The target is an archaeal toxin of the HicA family, part of a type II toxin-antitoxin system. The site examined here spanned a helix, the beta strands beside it and nearby loops, and the binder was a 118-residue nanobody.

Target sequence: MMKLPVISGKEMAKFLAGLGFMQIGQRGSHVIFLKEIAGRRCKPVVPLHSELAPGTLLSIIKQAGMTRKEFMELYYKR

Starting nanobody: ELQLVESGGGLVQAGGSLTVSCAASGFTFSTVVMGWSRQAPGKERELVAYISKGGSTYYEDTVKGRFTISRDNAKNTLYLQMNSLKPEDTAMYYCARFSSGYYYRTYWGQGTQVTVSG

Structure prediction before any mutation:
Amino acid sequence: MMKLPVISGKEMAKFLAGLGFMQIGQRGSHVIFLKEIAGRRCKPVVPLHSELAPGTLLSIIKQAGMTRKEFMELYYKR
Amino acid sequence: ELQLVESGGGLVQAGGSLTVSCAASGFTFSTVVMGWSRQAPGKERELVAYISKGGSTYYEDTVKGRFTISRDNAKNTLYLQMNSLKPEDTAMYYCARFSSGYYYRTYWGQGTQVTVSG
């Protein structure tokens, strides 16, 4: 019964950067990332809100090419 | 202090060629991913190309086959050779030092203007 963390957009952005995602742009308060995974380009967009809604966080995770389970494992393990 | 200084922009006719350069200082150039973005008036900045520390390259589909990114680690310089230029390539071209690990933000230079007429 693992719960999604309550985190800011800035914290999520730092997390993605730590996984090798590169910031390739920004539109207003939204930061656009890129990482190529197995020949596929993943472009998560992160709103820099002080707190990400759970649905927004799940959307970012999916855009980053991860399952919820993979995200939870990476986020809480190190 | 970290600096990225672009140069080599100018006016060129459609079908022509131009090389822009980026002189880098204030960090260990050979250990980072470097790249180019561009921004046309009224449009969002878009990625053009990047090159890894090991020399692997990536190109946006709209420039693939026409543009070549390269780096000279001895001179701390990044290059973009642009061939078969089109009016749609008109933009401010920015050198980028991409972050990894600790910080998420990319460092950008001040840009060099490329204008393609015709």
């Amino acid at each position: 019964m693992m719960k999604l963390p309550v985190i800011s957009g800035k914290e999520m952005a730092k997390f993605l950067a730590g996984l090798g995602f590169m910031q390739i742009g920004q539109r207003g308060s939204h930061v656009i990332f890129l990482k190529e995974i197995a020949g596929r380009r993943c472009k998560p967009v992160v709103p820099l809100h002080s707190e990400l809604a759970p649905g927004t966080l799940l959307s970012i995770i999916k855009q980053a090419g991860m399952t919820r389970k993979e995200f939870m494992e990476l986020y809480y393990k190190r | 202090e970290l600096q990225l200084v672009e140069s080599g922009g100018g006016l060129v006719q459609a079908g022509g060629s131009l090389t822009v350069s980026c002189a880098a200082s204030g960090f260990t150039f050979s250990t980072v991913v470097m790249g180019w973005s561009r921004q046309a008036p009224g449009k969002e900045r878009e990625l053009v190309a990047y090159i890894s520390k090991g020399g692997s390259t990536y190109y946006e589909d709209t420039v693939k086959g026409r543009f070549t990114i390269s780096r000279d680690n001895a001179k701390n310089t990044l290059y973009l050779q642009m061939n078969s230029l089109k009016p749609e390539d008109t933009a401010m071209y920015y050198c980028a030092r991409f972050s990894s690990g600790y910080y998420y933000r990319t460092y950008w230079g001040q840009g060099t203007q490329v204008t393609v007429s015709g």

All structures and binding effects were predicted by computation, and none was measured. Residues are numbered sequentially along each chain, not by an antibody scheme.

In the starting design, the binder's CDR3 loop placed Y104 against target A13, K14 and F33, while its F98 and T106 lay along the target strand from M22 to I24. Binder V33 and Y50 rested on target M22, and framework W108 on target I24. Binder E44 formed a salt bridge with target R27, and binder Y58 and E60 engaged target R41. Each trial changed the working design, meaning the best binder so far, and was compared with it.

## Trial 1: positions 98 and 100

F98->L + S100->T replaced a phenylalanine lying against target M22, Q23 and I24 and a serine that grazed target A17. Predicted binding was reduced, and the starting design was retained. The variant had no reliable pose, so the cost could not be assigned to the lost ring or the added branch.

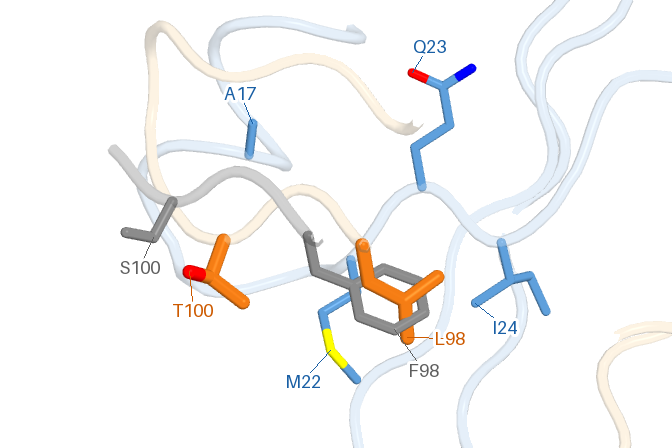
F98->L + S100->T near target A17, M22, Q23 and I24, with old side chains in gray, new ones in orange and target residues in blue. Each close-up shows one of several predicted models, with close polar atoms joined by dashes; the discussion ignores those that don't recur across predictions.

## Trial 2: positions 103 and 104

Y103->D + Y104->W altered neighboring tyrosines, the first brushing target A17 and the second resting on target A13, K14 and F33. Predicted binding was greatly improved, and both changes entered the working design. W104 kept the tyrosine's partners and also reached target Q23, V31 and L48, whereas D103 made no lasting contact. The larger indole probably filled the space between helix and strands better, although this trial did not separate the changes.

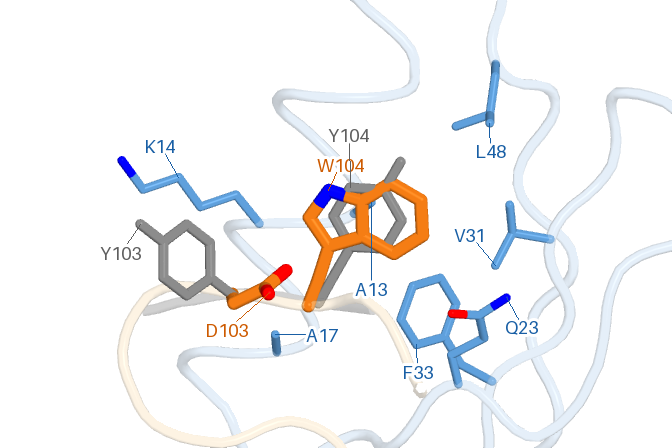
Y103->D + Y104->W with target A13, K14, A17, Q23, V31, F33 and L48.

## Trial 3: positions 98 and 102

F98->L + Y102->I replaced the ring on target M22, Q23 and I24 and a tyrosine skimming target K14. Predicted binding was essentially unchanged, and neither change was kept. L98 touched only target M22, and I102 remained marginal. A ring at 98 thus seemed dispensable here, and the loss in trial 1 may have reflected T100 or the absence of W104.

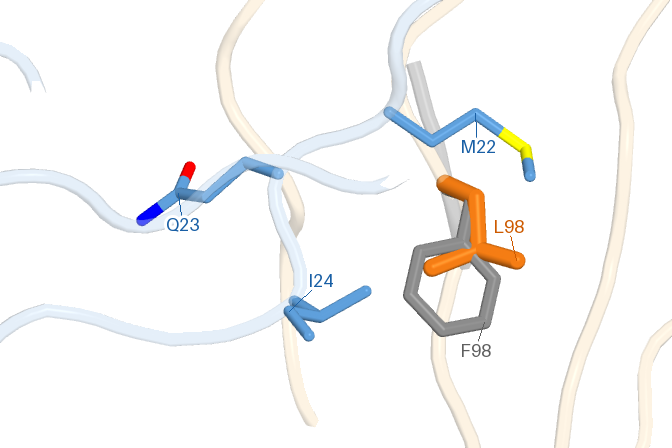
F98->L beside target M22, Q23 and I24.

## Trial 4: position 104

W104->I exchanged the tryptophan seated among target A13, K14, Q23, V31, F33 and L48. Predicted binding was much weaker, and W104 stayed. No dependable pose emerged. Hydrophobicity alone appeared insufficient, probably because a short, branched side chain could not span this patch.

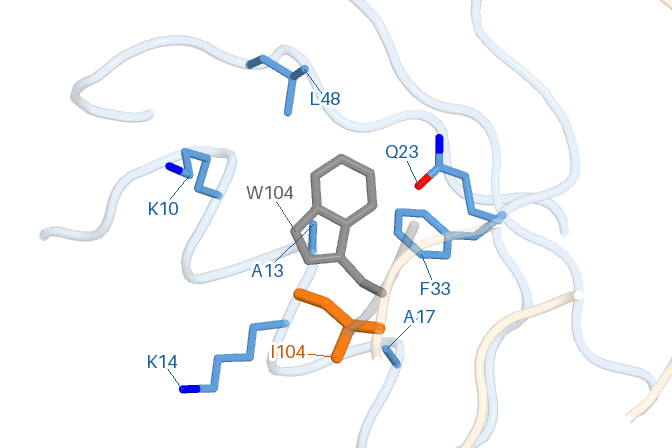
W104->I with target residues including A13, K14, F33 and L48.

## Trial 5: position 104

W104->Q put a polar amide in place of the same indole between the target's helix and strands. The change sharply reduced predicted binding and was discarded. The binder could not be placed with confidence. Glutamine is flexible, but presumably lacked the broad nonpolar face that suited target V31, F33 and L48.

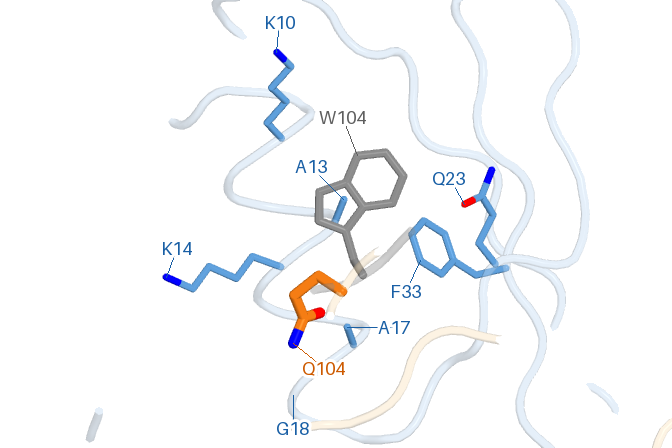
W104->Q, laid onto the earlier design's pose, near target A13, K14, Q23 and F33.

## Trial 6: positions 102 and 104

Y102->P + W104->Y changed the tyrosine grazing target K14 and returned the tryptophan on the patch around target F33 to the starting residue. Predicted binding was weaker, so the working design stood. P102 still grazed target K14, while Y104 contacted target A13, V31 and F33 but no longer packed against K14, Q23 or L48. The smaller ring was a likely cause, though proline may also have constrained the loop.

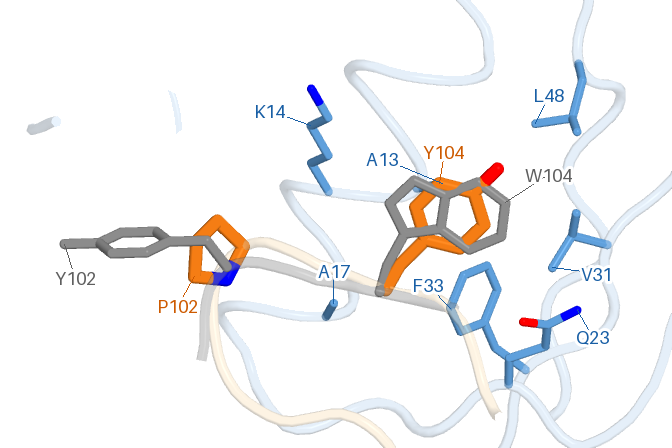
Y102->P + W104->Y with target A13, K14, A17, Q23, V31, F33 and L48.

## Trial 7: positions 104 and 106

W104->V + T106->H replaced the indole on the target's nonpolar patch and a threonine that packed against and hydrogen-bonded to target Q23. Predicted binding was greatly reduced, and the pair was dropped. There was no trustworthy pose to inspect. Valine's small size could have sufficed to explain the loss, leaving the histidine's effect unknown.

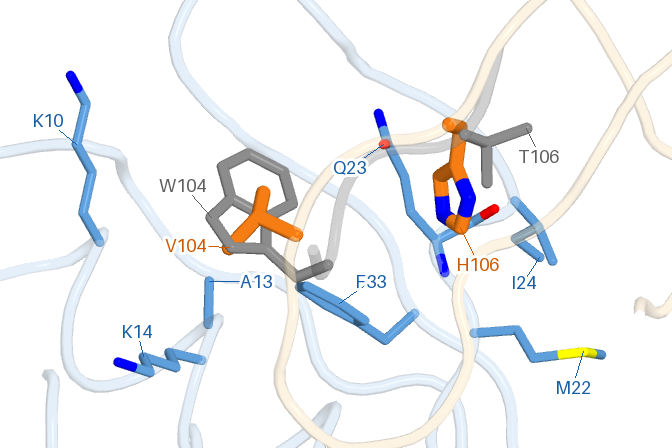
W104->V + T106->H, overlaid on the earlier pose, near target A13, K14, Q23, I24 and F33.

## Trial 8: positions 98 and 104

F98->S + W104->G removed the rings lying on the target's M22 to I24 strand and on the patch around target F33. Much weaker predicted binding followed, and neither change was adopted. No clear binding arrangement was found. Loss of nonpolar surface was the likely reason, perhaps compounded by glycine's flexibility.

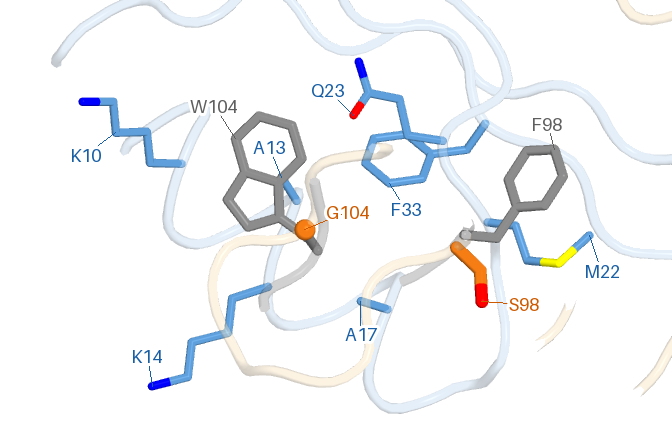
F98->S + W104->G, overlaid on the earlier pose, near target A13, K14, M22, Q23 and F33.

## Trial 9: positions 58 and 102

Y58->F + Y102->L altered a CDR2 tyrosine that lay against and hydrogen-bonded to target R41, along with the tyrosine skimming target K14. Predicted binding was about the same, and the working design was retained. F58 lost the hydrogen bond but packed against target E36 and R41, and L102 settled onto target K14. Either that bond mattered little or the added packing offset its loss.

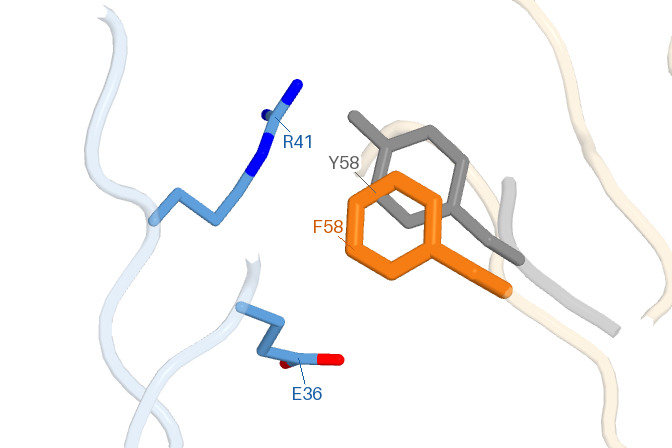
Y58->F beside target E36 and R41.

## Trial 10: positions 99 and 104

S99->W + W104->I enlarged a serine in light contact with target F21 and M22 and replaced the indole beside target F33. Predicted binding was far weaker, and the variant was set aside. Its pose was uncertain. Tryptophan at 99 evidently did not make up for W104->I, which had been costly alone.

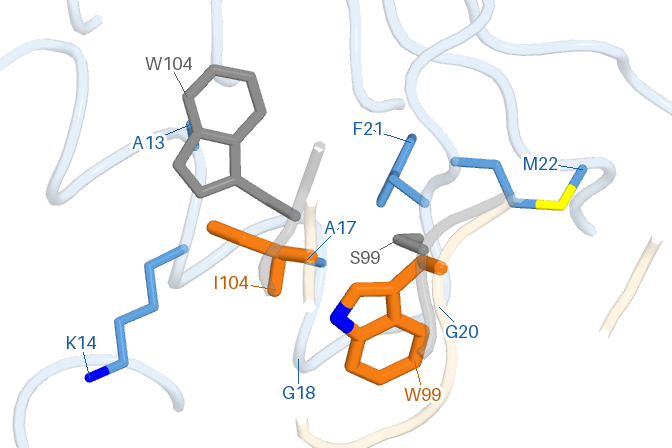
S99->W + W104->I, overlaid on the earlier pose, near target A13, K14, A17, F21 and M22.

## Trial 11: positions 101 and 102

G101->E + Y102->E put glutamates in place of a glycine with no stable target contact and the tyrosine at the edge of target K14. Predicted binding was improved, and both were carried forward. E101 rested on target G18, while E102 had no persistent partner. Binder S99 gained packing on target M22 and a hydrogen bond to the target Q23 backbone, whereas F98 left target Q23 and I24, and W104 left target Q23. The loop may have settled more favorably, and negative charge may have suited a helix bearing target K10 and K14, although no new salt bridge appeared. Neither glutamate could be credited alone.

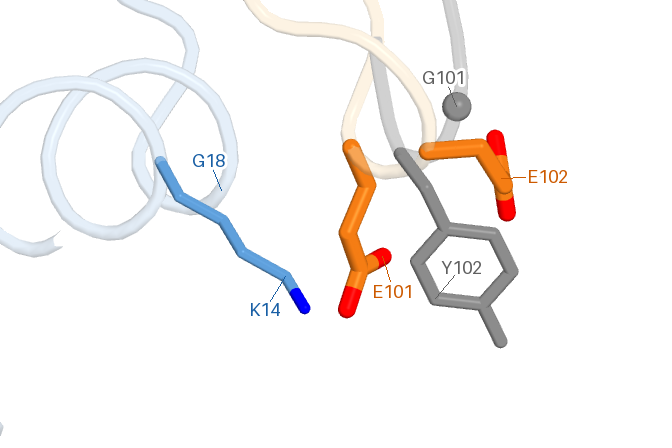
G101->E + Y102->E near target K14 and G18.

## Trial 12: positions 105 and 106

R105->G + T106->Q replaced an arginine close to the like charge of target K10 and the threonine bonded to target Q23. The pair strongly reduced predicted binding and was not kept. No reliable complex was obtained. Glycine may have loosened the loop next to W104, or glutamine may have fitted poorly against the target strand.

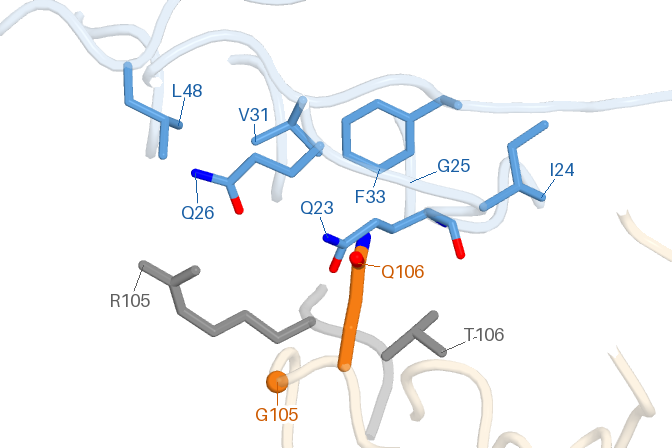
R105->G + T106->Q, overlaid on the earlier pose, near target Q23, I24, G25 and Q26.

## Trial 13: positions 104 and 106

W104->Y + T106->V changed the tryptophan on target A13, K14, V31, F33 and L48 and the threonine on target Q23. Predicted binding was much weaker, and both residues stayed as they were. The variant lacked a convincing pose. Valine resembles threonine in shape but has no hydroxyl, so a lost hydrogen bond may have added to the cost of the smaller ring.

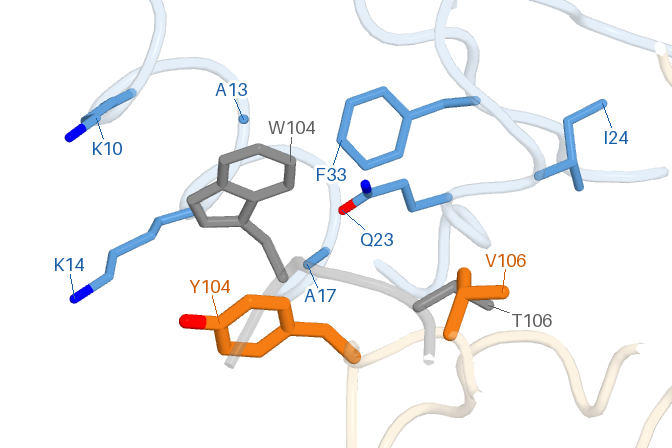
W104->Y + T106->V with target residues including A13, K14, Q23, I24 and F33.

## Trial 14: positions 100 and 101

S100->G + E101->L replaced the serine brushing target A17 and the glutamate on target G18. A large reduction in predicted binding left the working design in place. G100 lightly touched target A17 and G18, and L101 still rested on G18. Binder W104 regained target Q23, but S99 lost its packing on target M22 and its hydrogen bond to the Q23 backbone. This partial reversal of trial 11 suggested that one or both positions helped set the loop's shape, though the lost charge may also have mattered.

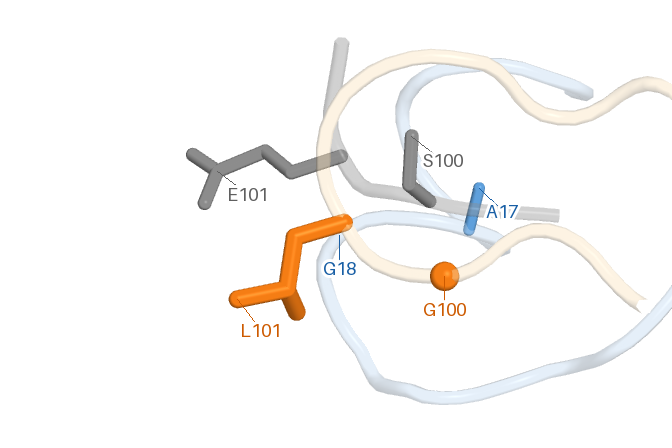
S100->G + E101->L beside target A17 and G18.

## Trial 15: positions 59 and 98

Y59->R + F98->P altered a CDR2 tyrosine in slight contact with target R41 and the phenylalanine on target M22. Predicted binding was greatly reduced, and the changes were discarded. The binder's placement was uncertain. Proline could have distorted the base of CDR3, and arginine could have been repelled by target R41, but the effects were not separated.

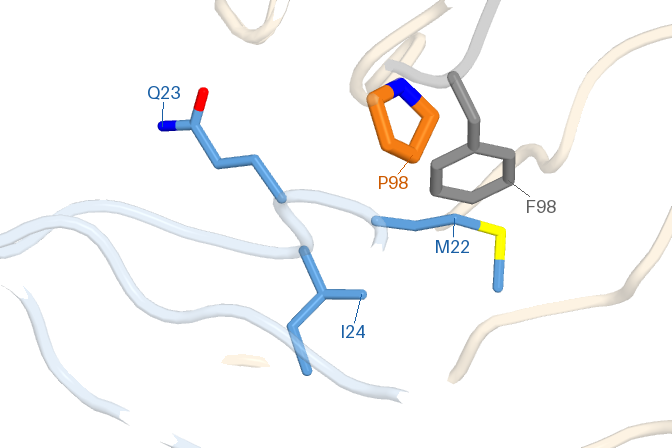
F98->P near target M22, Q23 and I24.

## Trial 16: position 98

F98->M substituted a flexible nonpolar chain for the ring on target M22. Predicted binding was stronger, and M98 joined the working design. It kept the same partner, and the gains appeared elsewhere: binder L47 met target I24, and binder Y58 met target L34 and E36. Methionine may have adapted to the available space and let the framework and CDR2 sit closer.

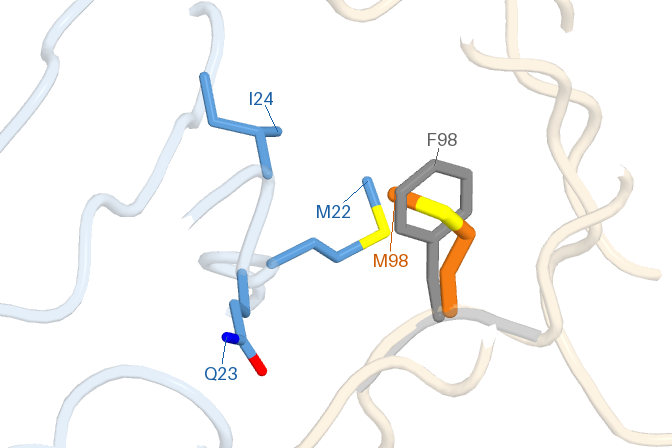
F98->M with target M22, Q23 and I24.

## Trial 17: position 106

T106->L replaced the threonine that lay against target Q23, bonded to it through its own backbone and also hydrogen-bonded to the Q23 backbone. Predicted binding was far weaker, so T106 was retained. L106 kept the bond from its own backbone and packed on target Q23 and I24, but lost the other bond. Binder S99 also lost its hydrogen bond, Y58 left target E36 and W108 left target Q23, although W104 regained Q23. Threonine's small size and hydroxyl probably supported a polar network that extra nonpolar contact could not replace.

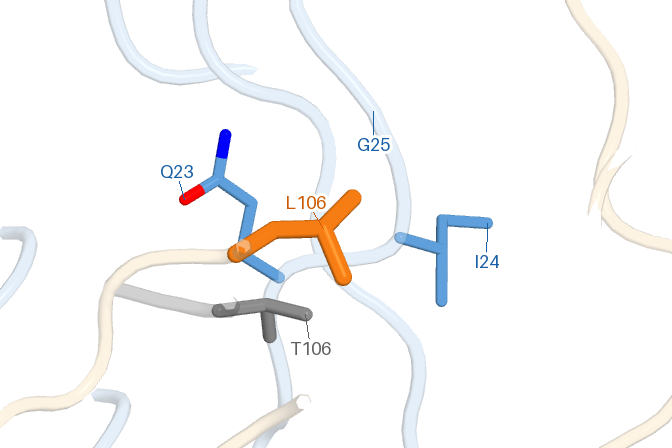
T106->L beside target Q23, I24 and G25.

## Trial 18: positions 104 and 105

W104->G + R105->K removed the indole from the patch around target F33 and exchanged the arginine near target K10 for another cation. The result was much weaker predicted binding, and neither change was kept. No pose could be assigned reliably. Losing the tryptophan was probably enough to account for this, so little was learned about lysine.

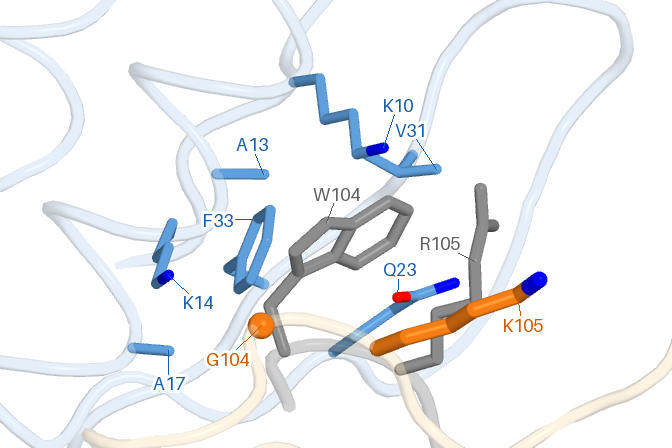
W104->G + R105->K with target residues including K10, A13, K14, V31 and F33.

## Trial 19: position 105

R105->N placed a neutral amide where the arginine had approached the positive charge of target K10. Predicted binding was greatly reduced, and R105 stayed. N105 only grazed target Q23, and binder W108 lost its packing on that residue. The contacts did not readily explain so large a loss, since removing the like charge might have been expected to help. Arginine may have supported the loop's conformation.

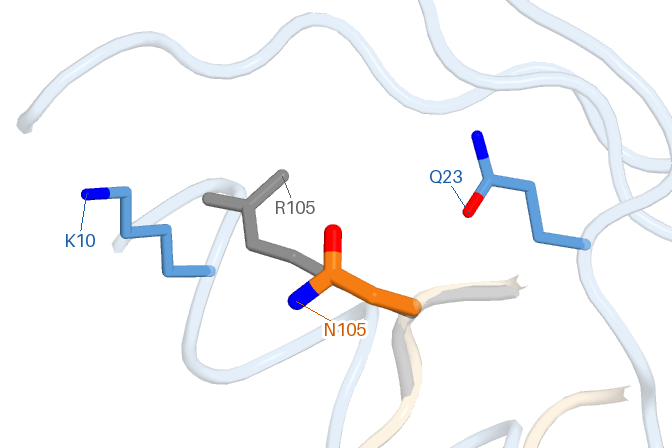
R105->N near target K10 and Q23.

## The final design and what the predictions favored

The best design was the one from trial 16, carrying F98->M + G101->E + Y102->E + Y103->D + Y104->W. Its predicted binding was much stronger than that of the start, and its interface was modelled with confidence.

Final nanobody: ELQLVESGGGLVQAGGSLTVSCAASGFTFSTVVMGWSRQAPGKERELVAYISKGGSTYYEDTVKGRFTISRDNAKNTLYLQMNSLKPEDTAMYYCARMSSEEDWRTYWGQGTQVTVSG

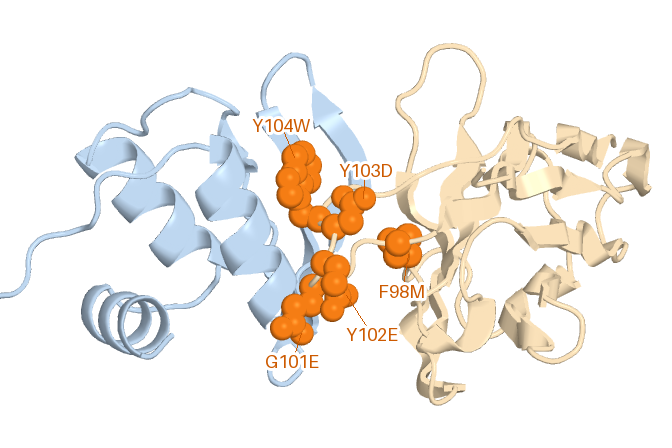
The whole final complex, with the target in pale blue, the binder in pale orange and side chains that differ from the start as orange spheres.

Above all, the predictions favored tryptophan at binder position 104, covering target A13, K14, V31, F33 and L48. Along the adjacent strand they favored small hydroxyl-bearing residues, with T106 and S99 hydrogen-bonded to the target Q23 backbone, although only T106 was tested alone. Position 98 suited a nonpolar side chain on target M22, with methionine preferred to phenylalanine. Acidic residues at 101 to 103 arrived in favorable paired changes, so their individual value remained uncertain, and position 102 accepted varied side chains.

Around this core, binder V33 and Y50 covered target M22, L47 and W108 met target I24, and Y58 lay against target L34, E36 and R41. Salt bridges joined binder E44 to target R27, and binder E60 and D61 to target R41. Of these binder positions only 58 was varied, and it tolerated phenylalanine in a paired change.

The predictions argued against smaller side chains at 104, giving up the hydroxyl at 106, and replacing R105 merely because it lay near a like charge. Variants that introduced glycine or proline into CDR3 also had weaker predicted binding, though each carried a second change.